# Shaping a minibinder against a Rhododendron zinc-binding domain protein

The starting design is an 86-residue minibinder that lays two helices against its target, a reverse transcriptase zinc-binding domain-containing protein from Rhododendron. Every structure and binding effect here is a computed prediction, and none comes from an experiment.

Target sequence: MDVDALCCHCQDEEESHHHLFFNCSYSTRVWQYLVSKNRVVGIPNNMGDVIDWLQGNVSWDSFRFVSLKCTLAATVYGLWQERNSRIFCAKMKDHTQVATDIANGIRAFLSSRRNVKQSSQNRSICEIWGLPYRIMQSV

Starting binder sequence: NDFSDAEAKEFAQKALAFARKLEEEFKKSNDKEEKKYFKFLALLFLDLVKDALEDLADDDDDDDFNVEKLKKTISKAKQYLKKADN

The binder's first helix sets F18 and K21 against the target's W80, while its second lays Y37, F40, L41, L44, F45 and L48 along a largely nonpolar surface. Binder residues D2, K36 and D55 add salt bridges. Each design below makes replacements in the binder and is compared with the reference, the best design so far.

## 1. Positions 3 and 18

How does binding change with F to Y at position 3 and F to I at position 18? It is predicted to erode. In the reference, F3 rests on the target's A108 and F109, and F18 on its V76, Y77 and W80. The new design has no reliable placement, but isoleucine may cover that aromatic patch less well than a ring.

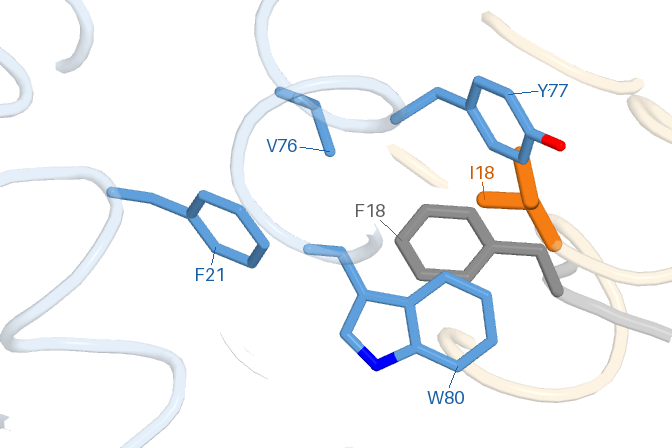
F to I at position 18 near target V76, Y77 and W80, with the old side chain gray, the new one orange and target residues blue. Here and below, any dashes link polar atoms that lie close in one sampled model; some don't hold up in repeat predictions, and the text doesn't count them.

## 2. Positions 45 and 48

What is the impact of F to A at position 45 and L to Y at position 48? Negative, most likely, by prediction. F45 lies against the target's A73 and Y77, and L48 against its F109. One side chain shrinks and the other grows, and with the resulting pose uncertain, neither can be singled out.

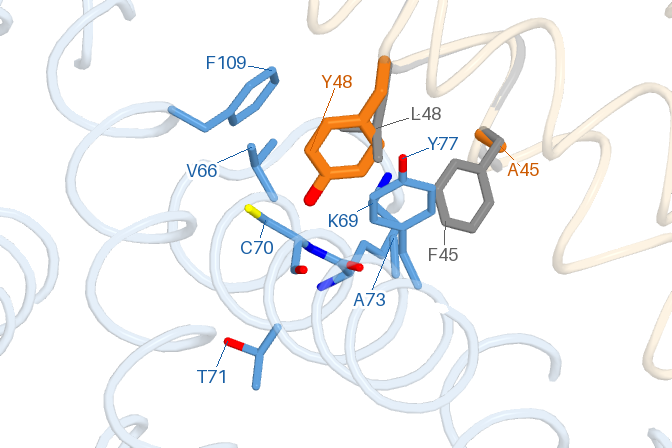
F to A at position 45 and L to Y at position 48, laid onto the earlier pose near target A73, Y77 and F109.

## 3. Positions 44 and 55

True or false: with L to F at position 44 and D to F at position 55, the design binds less well than the reference? True, as modelled. L44 fits against the target's K69, L72 and A73, where a ring may be too bulky, and phenylalanine cannot keep D55's salt bridge to target R113. No dependable pose emerges.

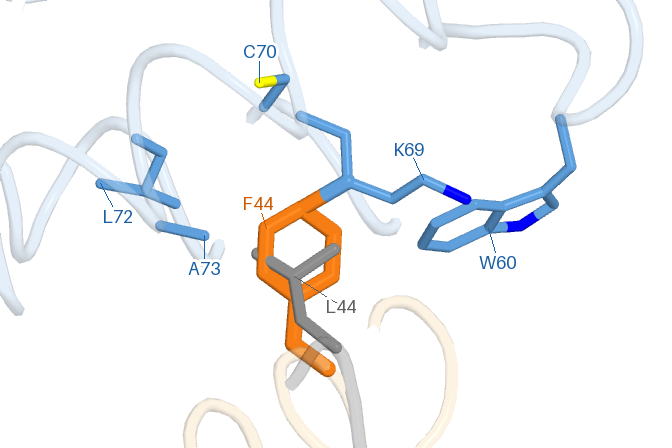
L to F at position 44, near target K69, L72 and A73.

## 4. Positions 3 and 40

Should you prioritize F to M at position 3 and F to I at position 40? No; predicted binding falls. The ring of F40 spans the target's I51, L54, Q55 and W60, and F3 touches its F109. Both replacements stay hydrophobic, so shape may matter, though the new arrangement is unresolved.

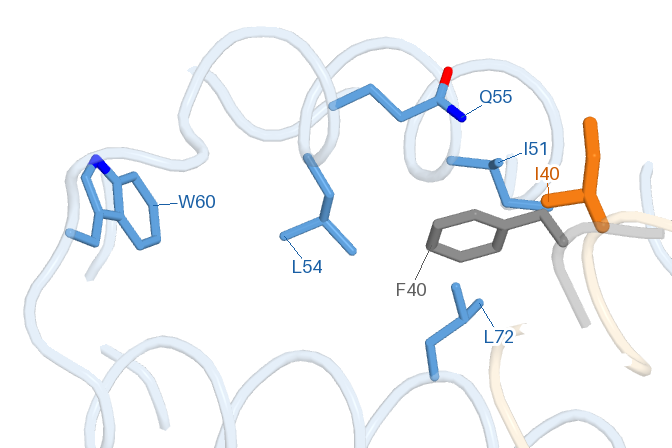
F to I at position 40, near target I51, L54, Q55 and W60.

## 5. Positions 2 and 40

What do D to I at position 2 and F to Q at position 40 do to binding? They weaken it in the prediction. Isoleucine cannot form D2's salt bridge with target R134, and glutamine brings a polar amide to the mostly greasy site of F40. Either could contribute, and the pose is unclear.

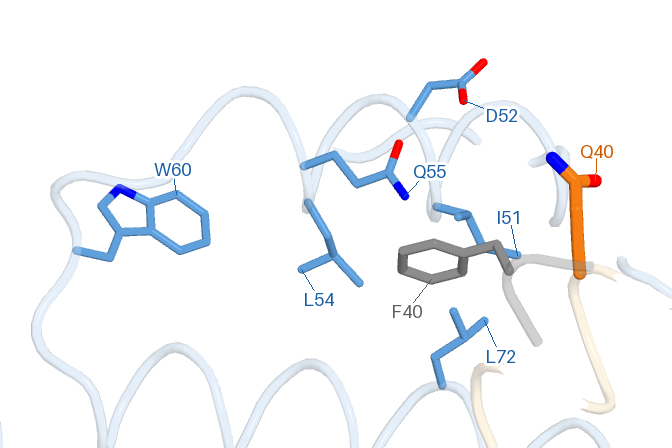
F to Q at position 40, near target I51, L54 and W60.

## 6. Positions 2 and 44

How would you describe D to N at position 2 with L to Q at position 44? Strongly negative, the prediction suggests. Asparagine removes the charge facing target R134, and glutamine replaces a leucine nestled against target L72 and A73. Burying an amide there could be costly, but there is no trustworthy pose to check.

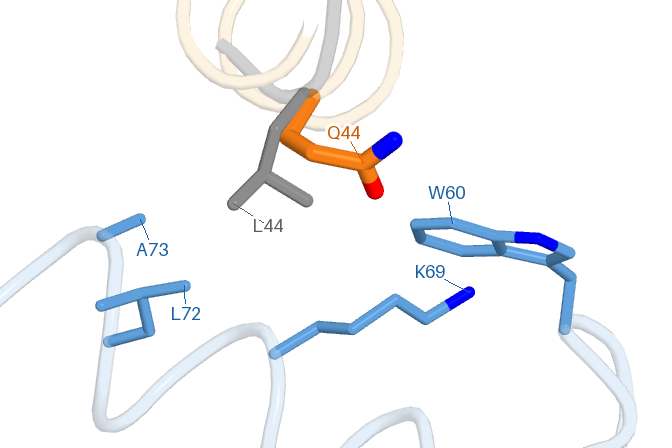
L to Q at position 44, laid onto the earlier pose near target K69, L72 and A73.

## 7. Positions 36 and 41

Is it true that K to I at position 36 and L to A at position 41 leave the design behind the reference? Yes, it is expected to bind less well. K36 pairs with the target's D52, and L41 reaches its I51, L72 and V76. The placement becomes doubtful, plausibly through lost charge, lost bulk or both.

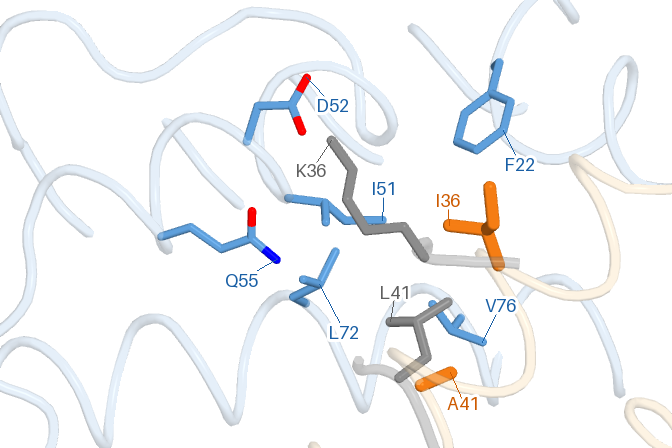
K to I at position 36 and L to A at position 41, near target I51, D52, L72 and V76.

## 8. Positions 41 and 45

Do L to M at position 41 and F to L at position 45 deserve priority? No, computed binding drops. L41 and F45 cover the target's surface from I51 to Y77, and both replacements keep their nonpolar character. The design finds no convincing pose, so the cause remains open.

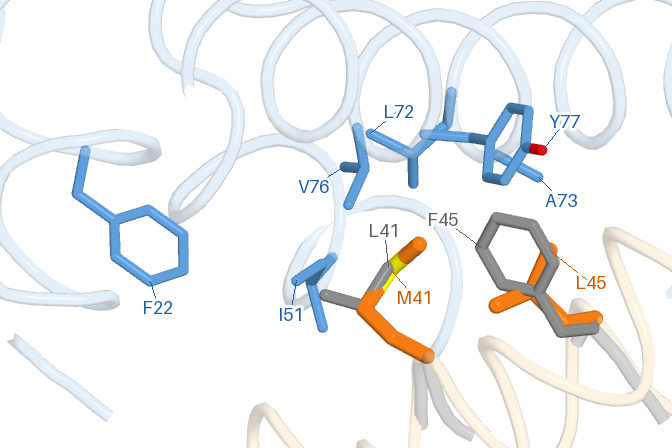
L to M at position 41 and F to L at position 45, near target I51, L72, V76 and Y77.

## 9. Positions 1 and 85

How do N to D at position 1 and D to P at position 85 affect binding? They are predicted to boost it. N1 only grazes the target's A108 and S111, whereas D1 forms a salt bridge with its R134. Binder L41 also gains target F22. Position 85 stays off the interface, so the charge pair is the likelier explanation, though it is not tested alone. This design becomes the reference.

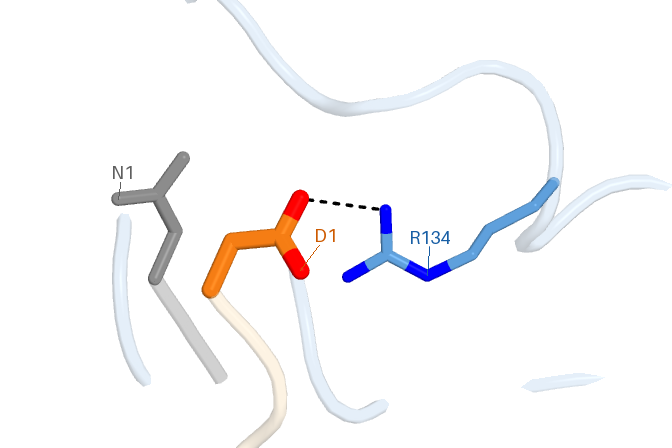
N to D at position 1, near target R134.

## 10. Positions 3 and 37

What effect do F to K at position 3 and Y to M at position 37 have? A large negative one, as modelled. K3 gives up F3's contact with target S112. Y37 lies on the target's F22, G48 and I51, while M37 meets its H17 and F22. The binder shifts, losing the D2 salt bridge and E25's hydrogen bond to target H17, so the damage appears to spread.

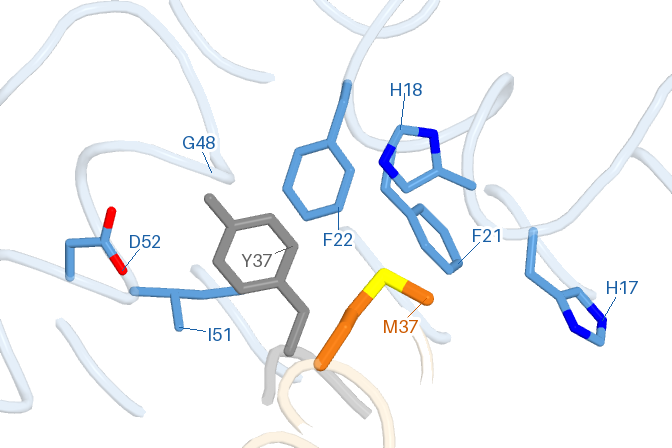
Y to M at position 37, near target H17, F22, G48 and I51.

## 11. Positions 37 and 45

True or false: Y to D at position 37 with F to A at position 45 falls short of the reference? True; predicted binding is weaker. D37 keeps the target's F22 and I51 and gains a hydrogen bond to its H18, but A45 loses F45's hold on target A73 and Y77. That lost packing may outweigh the gain.

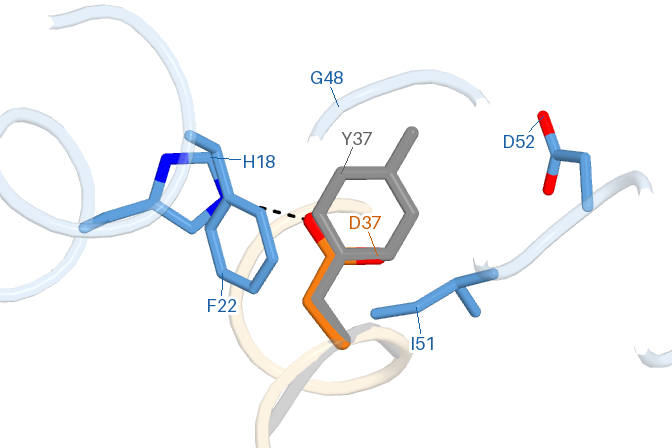
Y to D at position 37, near target H18, F22 and I51.

## 12. Positions 15 and 21

Should you prioritize A to L at position 15 and K to I at position 21? Yes; predicted binding rises. L15 reaches the target's Y77, which alanine does not, and I21 keeps K21's contact with target W80. Nonpolar side chains plausibly suit these rings, even though binder D2, F3 and F11 lose contacts. Both replacements enter the reference.

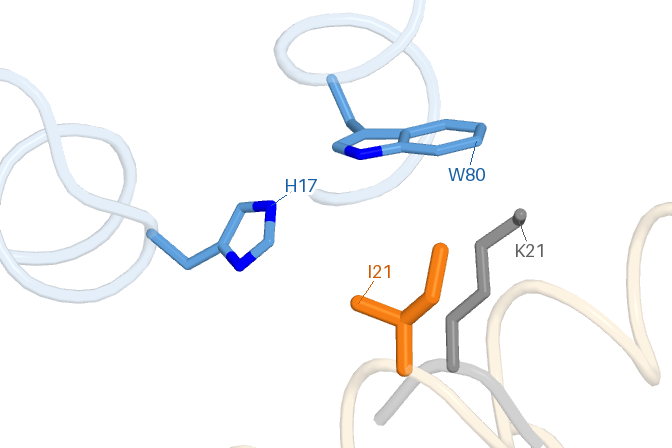
K to I at position 21, near target H17 and W80.

## 13. Positions 25 and 55

How does binding respond to E to D at position 25 and D to M at position 55? It stays about the same in the prediction. The shorter acid keeps the hydrogen bond to target H17. M55 touches target S112, where D55 has no lasting contact in this reference, but binder L41 loses target F22. Neither replacement is kept.

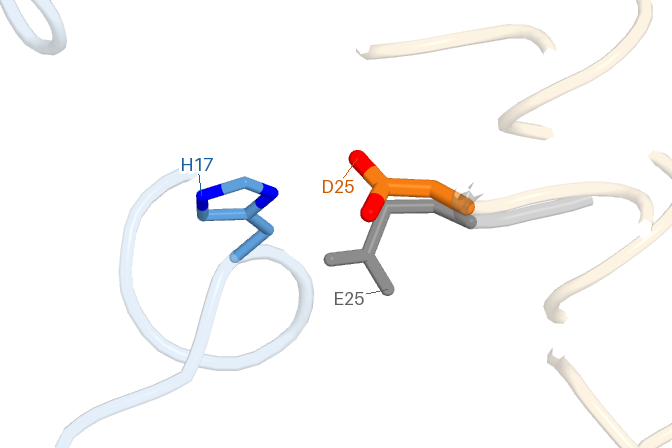
E to D at position 25, near target H17.

## 14. Positions 37 and 38

What is the impact of Y to H at position 37 and F to W at position 38? Probably negative, as computed. H37 keeps the hydrogen bond to target D52 and adds one to the backbone of target G48, while W38 covers the same target residues as F38: H17, H18, F21 and F22. The cost may lie nearby, where binder K36 loses its salt bridge and L41 leaves target F22.

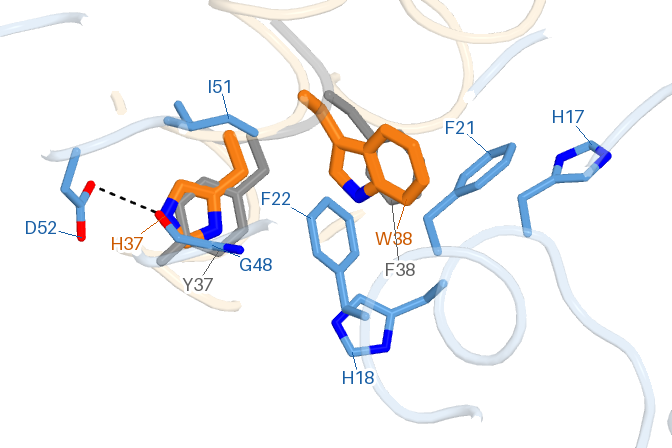
Y to H at position 37 and F to W at position 38, near target H17, H18, F22, G48 and D52.

## 15. Positions 18 and 45

Is it true that F to W at both positions 18 and 45 binds less well than the reference? True, and by a wide predicted margin. W18 keeps only the target's Y77, losing its F21, V76 and W80, and W45 keeps only its A73. Binder L15 and I21 also lose their aromatic partners, suggesting that the larger rings prop the helices away.

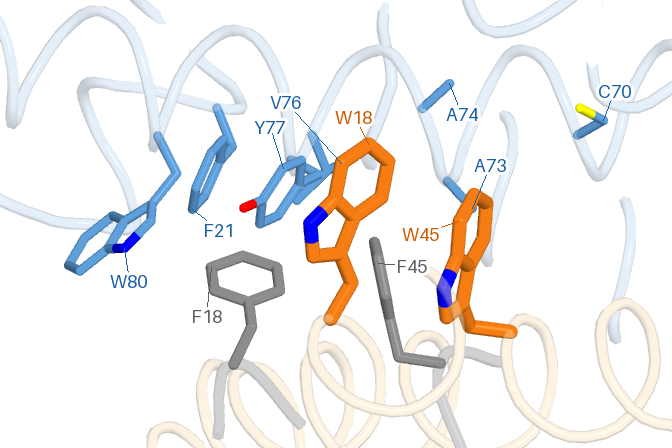
F to W at positions 18 and 45, near target A73, V76, Y77 and W80.

## 16. Positions 37 and 45

Do Y to D at position 37 and F to Q at position 45 deserve priority? Yes, modelled binding improves. D37 trades tyrosine's hydrogen bond with target D52 for one with target H18, and Q45 keeps target A73 while leaving V76 and Y77. The binder shifts: its D5 pairs with target R114, and its F11 gains target A74 and G105. This reseating may explain the gain. Design 11 also carries D37, but differs at positions 15, 21 and 45, so glutamine cannot take sole credit. This is the new reference.

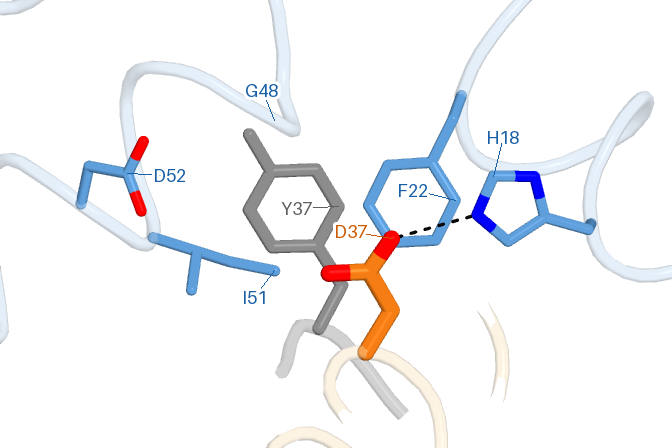
Y to D at position 37, near target H18, F22 and D52.

## 17. Positions 8 and 38

What happens to binding with A to V at position 8 and F to R at position 38? It is predicted to erode sharply. A8 just brushes the target's A108, F109 and S112, and F38 sits against its H17, H18 and F21. Valine may crowd the former, or arginine's charge may clash with the latter; the pose is too uncertain to tell.

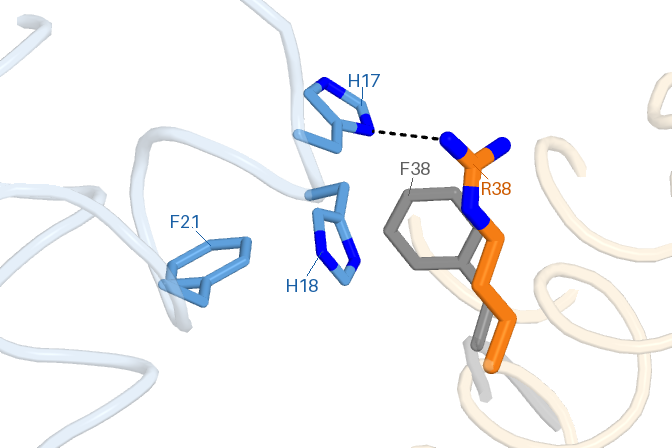
F to R at position 38, near target H17, H18 and F21.

## 18. Positions 2 and 27

How would you describe D to A at position 2 with K to E at position 27? Negligible, most likely, in its predicted effect. Neither position holds the target before or after, which probably explains the tolerance, although binder F40 picks up target L54. The reference stands.

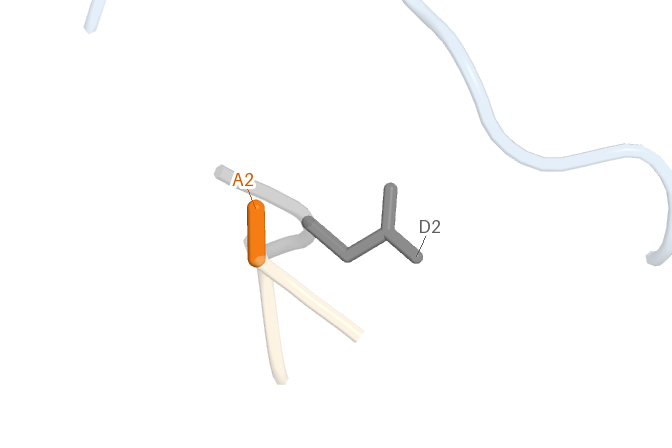
D to A at position 2, with no target residue close enough to draw.

## What this target wants

The best design overall is design 16, with a confidently modelled interface and far better predicted binding than the start. It carries the replacements D1, L15, I21, D37, Q45 and P85.

Final binder sequence: DDFSDAEAKEFAQKLLAFARILEEEFKKSNDKEEKKDFKFLALLQLDLVKDALEDLADDDDDDDFNVEKLKKTISKAKQYLKKAPN

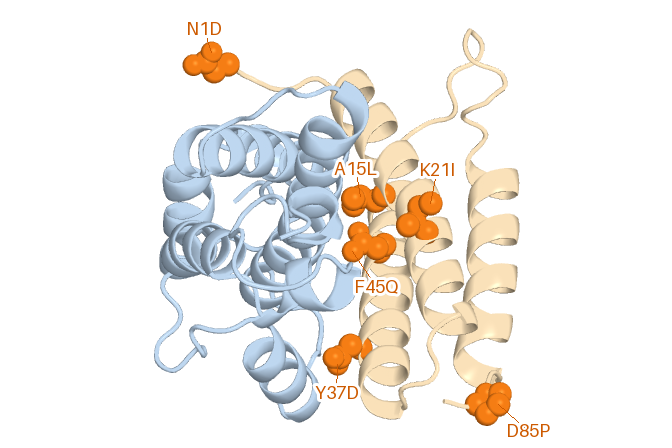
The whole final complex, with the target pale blue, the binder pale orange and the side chains that differ from the start as orange spheres.

The predictions favor close nonpolar packing on the target's aromatic residues: binder F11, L15, F18 and I21 across target Y77 and W80, and binder F38 against target H17, H18 and F21. Along the second helix they favor keeping F40, L41, L44 and L48, which cover the target's I51, V76, L72 and F109.

Around this core, they favor acids with partners: binder E25 and D37 hydrogen-bond to target H17 and H18, and binder D5 and D55 pair with target R114 and R113. D1's salt bridge does not persist in the final model. D37 with Q45 shows that smaller polar residues can serve when the binder reseats.

The predictions argue most strongly against tryptophans at binder positions 18 and 45 together, and against the pairs that include K3, R38 or Q44. Because every replacement is tested with a partner, these are cautions about combinations rather than verdicts on single residues.